Q: The target is a protein-tyrosine-phosphatase from a Gemmatimonadota bacterium, with this sequence: MNQPESVSVLFVCLGNICRSPLAEGVFRGLVAEADLEDRFRVDSAGTGAYHVGEAPDARSVAVALEHGVQLTGLARQVTPKDLQSFDWVVAMDSSNRRALEALAGPEGKRRIRLLREFDPEGPGADVPDPYYGGPEGFQDVYQMVDRACRNLLEEIAPQT

The starting design is an 84-residue minibinder: SRLRRLTQEAIIAAARAADEQKTPGQRELADSLLNIMVKLLQARPGRQPEVIEEARQLLEKVRGRLSGPEAEEAARSVQAVVSQ

Where do they meet?

A: Along a target helix and its neighboring loops. On the binder's first helix, Arg4 hydrogen-bonds to target Gln70, Gln8 lies against Leu65, Ile11 against Ala62 and Leu65, and Ile12 against Leu65 and Glu66. Arg16 forms a salt bridge with Glu66, and Asp19 rests on Pro135. On its second helix, Leu34 covers target Ala58, and Val38 covers Ala58 and Val61. All structures and effects here are computed predictions, with no binding measurements behind them.

Q: What does Gln42→Trp do to the binder?

A: It is predicted to strengthen binding greatly. On the second helix, glutamine only grazes target Ala55, Pro56 and Val61. Tryptophan packs against all three plus Leu71 and Thr72, and hydrogen-bonds to the Gly73 backbone. Its broad ring, which carries an NH donor, seems well matched to this largely nonpolar patch. Binder Ile11 also gains contact with Val61. This becomes the working design.

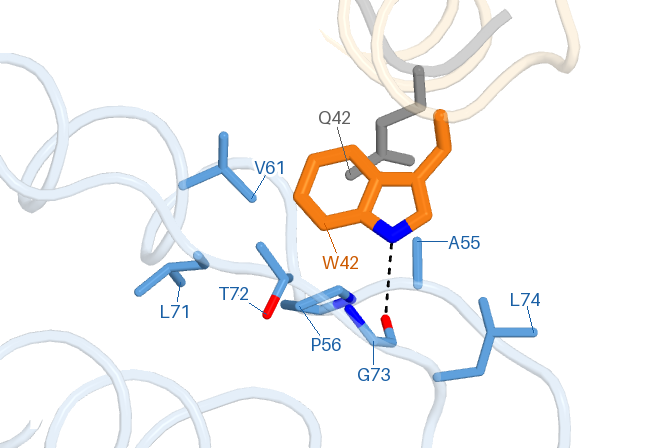
Gln42→Trp near Pro56, Val61, Leu71 and Gly73, with the old side chain gray, the new one orange and target residues blue. Each close-up shows one of several predicted models, with close polar atoms joined by dashes; the text follows the consensus of the predictions, so the two can differ.

Q: And Arg16→Met + Leu34→Tyr?

A: The pair is predicted to be strongly deleterious and is dropped. No reliable pose emerges. Methionine cannot form a salt bridge with target Glu66, and tyrosine may be too bulky over Ala58, but either could be responsible.

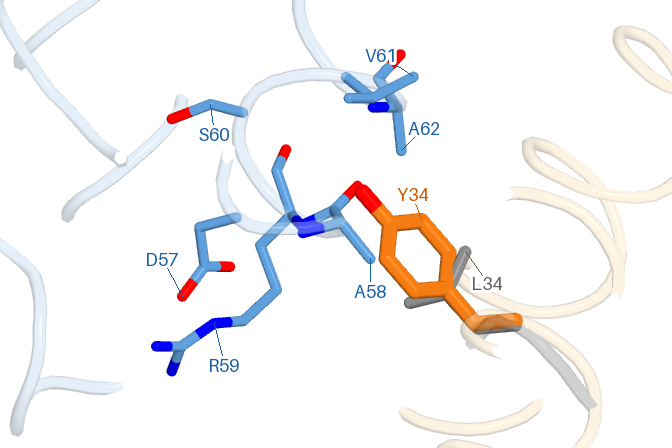
Leu34→Tyr overlaid on the earlier pose, near target Ala58, Arg59 and Ala62.

Q: What about Ile12→Phe + Leu34→Val?

A: The modelled interaction gets much weaker, with no dependable placement of the binder. Phenylalanine might crowd target Leu65 and Glu66, while the shorter valine might fall short of Ala58. Neither is kept.

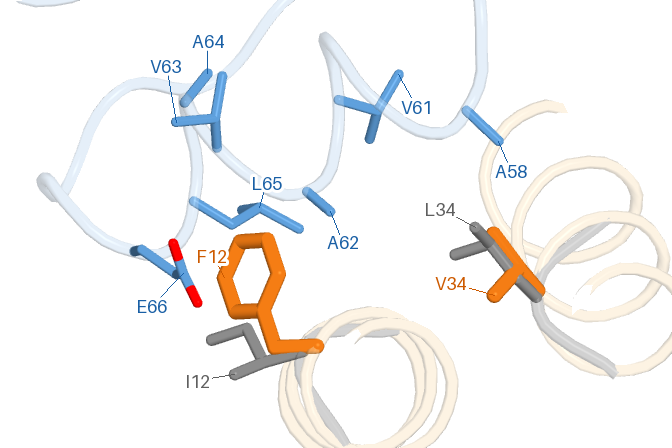
Ile12→Phe + Leu34→Val overlaid on the earlier pose, near target Ala58, Leu65 and Glu66.

Q: How does Ile11→Met + Asp19→Ile fare?

A: It is predicted to bind far more weakly and is set aside. Ile11 had nestled among target Val61, Ala62 and Leu65, and Asp19 against Pro135. The new pose is too uncertain to show what replaces those contacts.

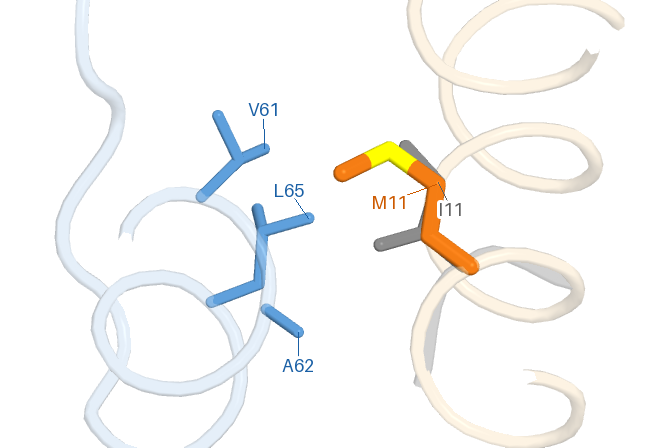
Ile11→Met overlaid on the earlier pose, near target Val61, Ala62 and Leu65.

Q: What follows from Ala15→Val + Arg16→Glu?

A: Binding is predicted to weaken sharply, so the working design stands. There is no trustworthy pose, but glutamate would plausibly repel target Glu66, which arginine attracted. Valine also adds bulk where binder Ala15 just brushed Ala62.

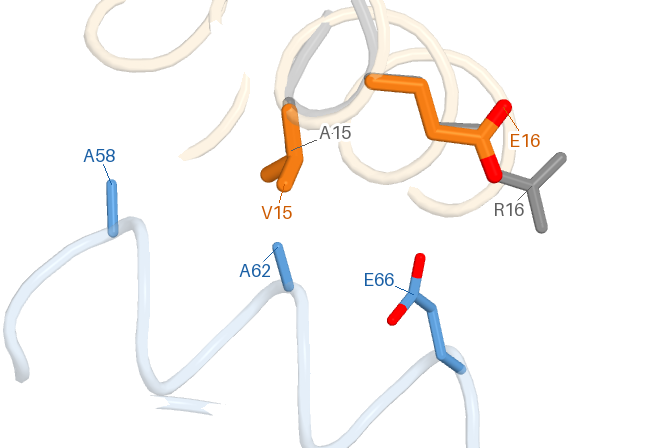
Ala15→Val + Arg16→Glu overlaid on the earlier pose, near target Ala62 and Glu66.

Q: And Arg4→Ala + Leu34→Asn?

A: These are predicted to be highly deleterious together and are discarded. Alanine loses the hydrogen bond to target Gln70. Polar asparagine only skims Ala58, Arg59 and Ala62, where leucine sat firmly on Ala58. Both losses may contribute.

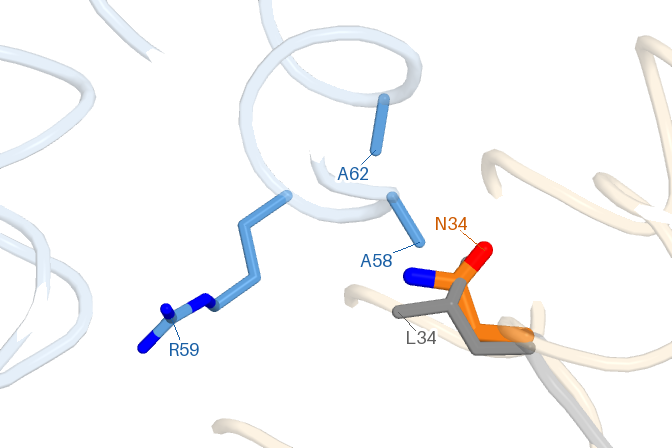
Leu34→Asn beside target Ala58, Arg59 and Ala62.

Q: What does Gln8→Thr do alone?

A: It is predicted to weaken binding greatly and is not retained. Both residues pack against target Leu65, so the contacts leave the drop unexplained. Threonine branches at its beta carbon, which may suit this helical position poorly.

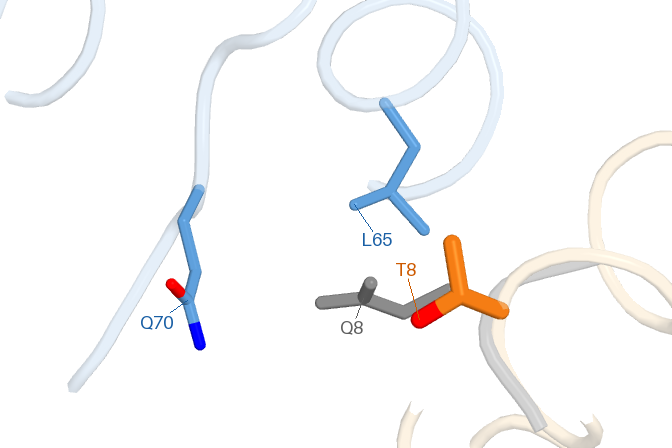
Gln8→Thr beside target Leu65 and Gln70.

Q: And Val38→Ile?

A: The modelled interaction becomes far weaker, so valine stays. Isoleucine touches the same target residues, Ala58 and Val61. The contacts offer no explanation, though a snug fit might leave no room for an extra carbon.

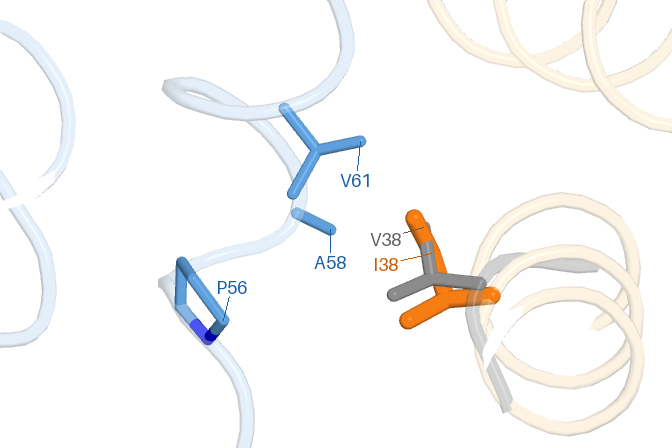
Val38→Ile beside target Pro56, Ala58 and Val61.

Q: What happens with Ile11→Val + Ala75→Leu?

A: The pair is predicted to be beneficial and joins the working design. Valine keeps target Ala62 and Leu65 but gives up Val61. Position 75, on the binder's fourth helix, has no lasting target contact before or after. A subtler fit or a steadier fold could be responsible, but the contacts do not say.

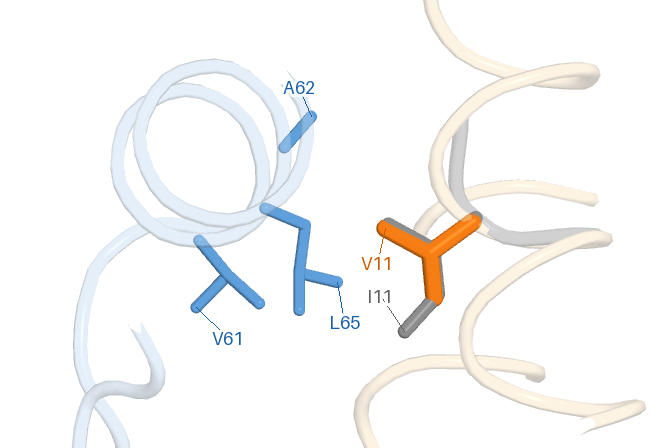
Ile11→Val beside target Val61, Ala62 and Leu65.

Q: How about Arg4→Lys + Leu41→Met?

A: This round is predicted to be neutral and is not carried forward. Lysine preserves the hydrogen bond to target Gln70. On the second helix, methionine settles against Val61 and Leu65, which leucine hardly reached, yet the pair brings no net gain.

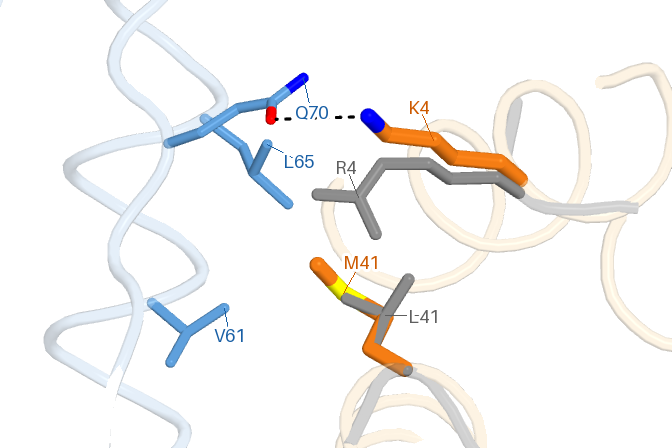
Arg4→Lys + Leu41→Met beside target Val61, Leu65 and Gln70.

Q: And Arg16→Lys + Leu34→Ile?

A: This variant is predicted to bind more weakly and is dropped. Lysine keeps the charge but loses the salt bridge to target Glu66, and isoleucine only grazes Ala58 and Ala62. Binder Ile12 loses Glu66, while Asp19 leaves Pro135 and nears the like-charged Glu66. Similar chemistry apparently cannot guarantee the same fit.

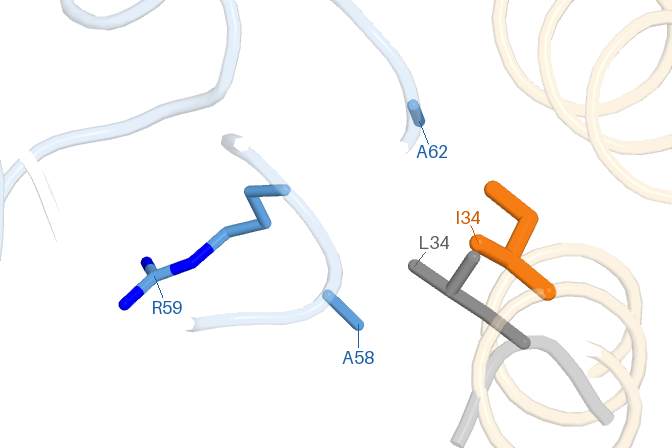
Leu34→Ile beside target Ala58, Arg59 and Ala62.

Q: What comes of Arg4→Glu + Leu34→Met?

A: Weaker binding is predicted, and neither substitution stays. Glutamate still hydrogen-bonds to target Gln70 and methionine still covers Ala58, so the contacts do not reveal the cause. The reversed charge and methionine's flexibility are both candidates.

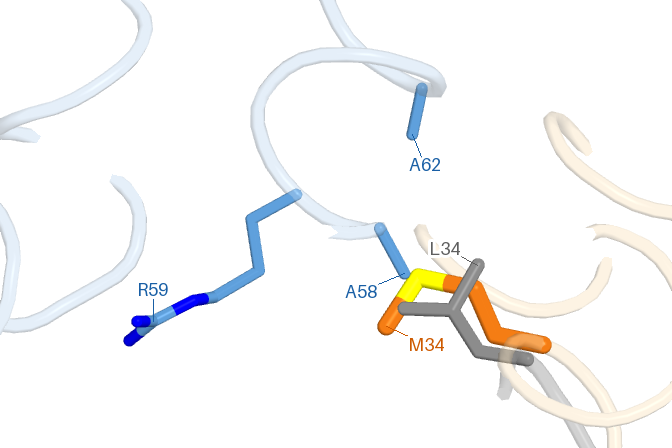
Leu34→Met beside target Ala58, Arg59 and Ala62.

Q: What about Trp42→His?

A: It is predicted to be strongly deleterious, so tryptophan remains. Histidine makes only glancing contact with target Ala55, Val61 and Leu71, and loses Pro56, Thr72 and the Gly73 hydrogen bond. Its ring also has an NH, but seems too small to span the patch.

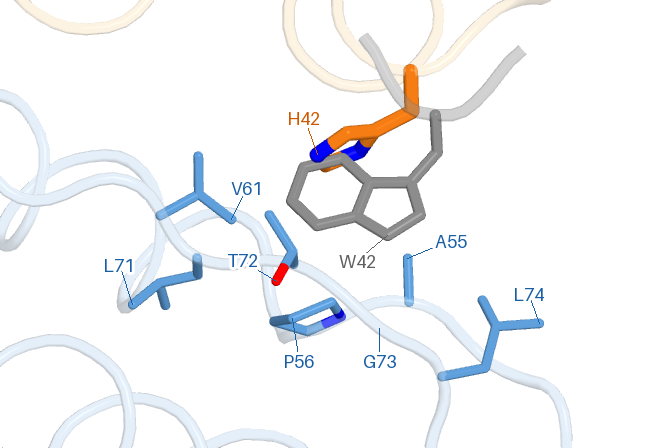
Trp42→His beside target Ala55, Val61, Leu71 and Gly73.

Q: And Arg4→Gln + Gln8→Ile?

A: The modelled interaction gets much weaker, and the pair is discarded. Position 4 lets go of target Gln70, while isoleucine keeps Leu65. Binder Val11 loses Ala62 and Leu65, Asp19 loses Pro135, and Ile12 picks up Ala62, suggesting that the first helix shifts. Isoleucine is beta-branched like threonine, though its effect is not isolated here.

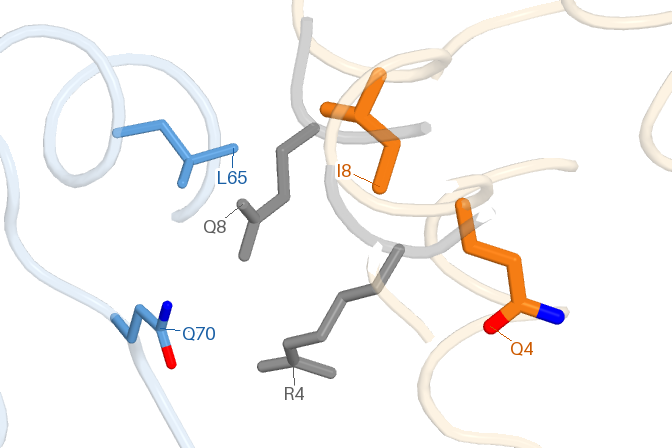
Arg4→Gln + Gln8→Ile beside target Leu65 and Gln70.

Q: How does Asp19→Ile + Leu34→Gln turn out?

A: A large loss of binding is predicted, leaving the working design unchanged. No credible pose shows what becomes of the contacts with target Pro135 and Ala58. Polar glutamine may be a poor cover for Ala58, but Asp19→Ile also appeared in an earlier deleterious pair.

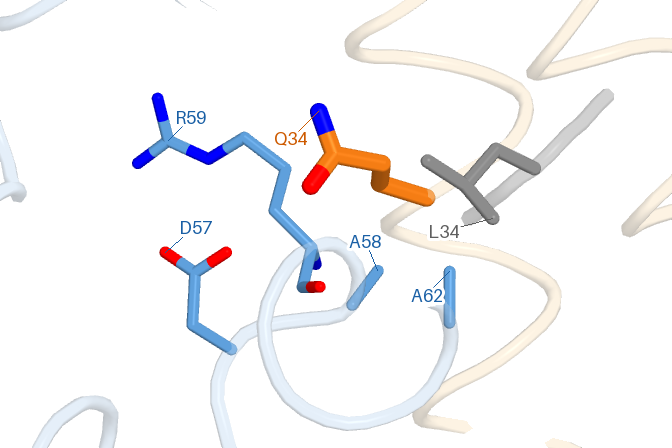
Leu34→Gln overlaid on the earlier pose, near target Ala58, Arg59 and Ala62.

Q: What does Gln8→Lys + Asp31→Leu do?

A: It is predicted to bind more tightly and becomes the working design. Lysine keeps target Leu65 and adds a hydrogen bond to Gln70, plausibly because its long chain can lie across one and reach the other. Binder Leu34 gains contact with Arg59. Position 31, on the second helix, has no stable target contact either way, but could contribute indirectly.

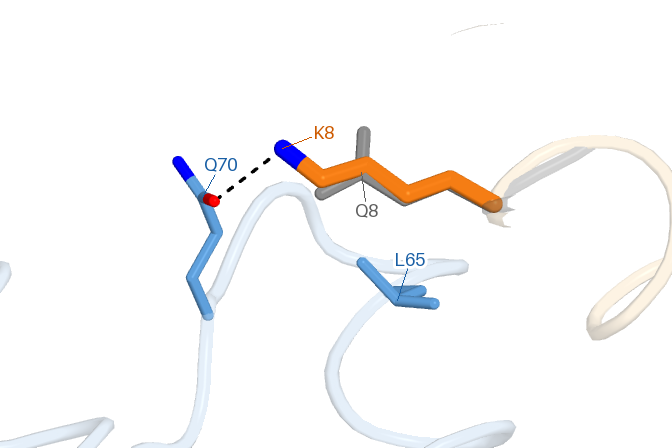
Gln8→Lys beside target Leu65 and Gln70.

Q: And Arg27→Trp + Trp42→Leu?

A: Binding is predicted to weaken greatly, so both are dropped. The binder has no reliable pose. Leucine lacks tryptophan's breadth and cannot donate a side-chain hydrogen bond to target Gly73, a likely cost. Added bulk at position 27, where arginine only brushed Pro135, may also matter.

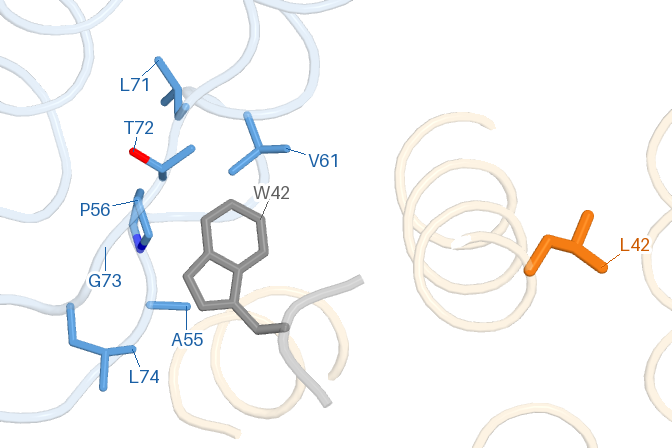
Trp42→Leu overlaid on the earlier pose, near target Pro56, Val61, Leu71 and Gly73.

Q: What about Ile12→Val + Arg16→His?

A: The predicted effect is neutral, and the working design stays. Valine holds target Leu65 but loses Glu66, while histidine replaces the Glu66 salt bridge with a hydrogen bond. In this pairing, at least, a hydrogen bond appears sufficient.

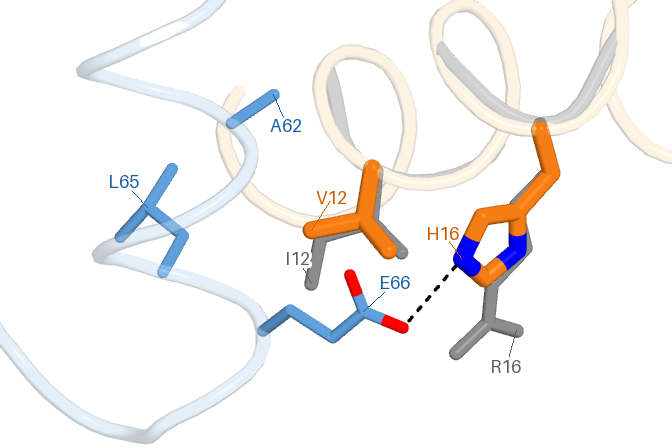
Ile12→Val + Arg16→His beside target Ala62, Leu65 and Glu66.

Q: Which design comes out best overall?

A: The one carrying Gln8→Lys + Ile11→Val + Asp31→Leu + Gln42→Trp + Ala75→Leu. It has a confidently modelled interface and is predicted to bind far more tightly than the start: SRLRRLTKEAVIAAARAADEQKTPGQRELALSLLNIMVKLLWARPGRQPEVIEEARQLLEKVRGRLSGPEAEEALRSVQAVVSQ

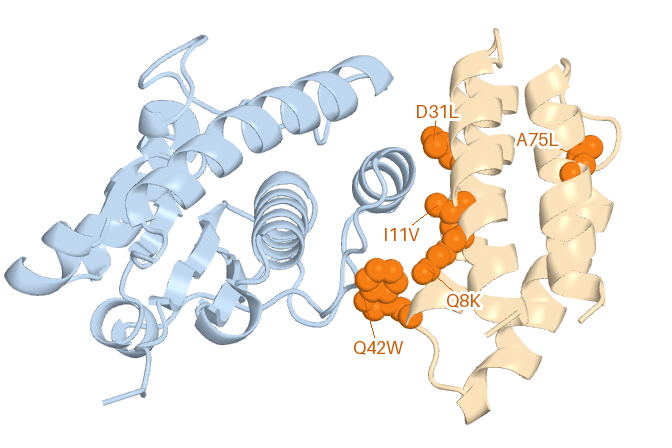
The final complex, with the target pale blue, the binder pale orange and the side chains that differ from the start as orange spheres.

Q: What does this target want from a binder?

A: The predictions most clearly favor tryptophan at binder position 42, spanning target Ala55, Pro56, Val61, Leu71 and Thr72 and hydrogen-bonding to the Gly73 backbone. Beside it, they favor valine at 38 over Ala58 and Val61, and leucine at 34 over Ala58 and Arg59. Every replacement of Leu34 fared worse, though always alongside another substitution.

On the first helix, they favor compact aliphatic side chains at 11 and 12 against target Leu65, and a long donor such as lysine at 8 reaching Gln70. Position 16 appears to need a salt bridge or hydrogen bond to Glu66, and Asp19 is best left against Pro135.

The clearest things to avoid are a smaller side chain at 42, isoleucine at 38 and threonine at 8. Paired substitutions also argue, less firmly, against negative charge facing Glu66 and polar residues over Ala58.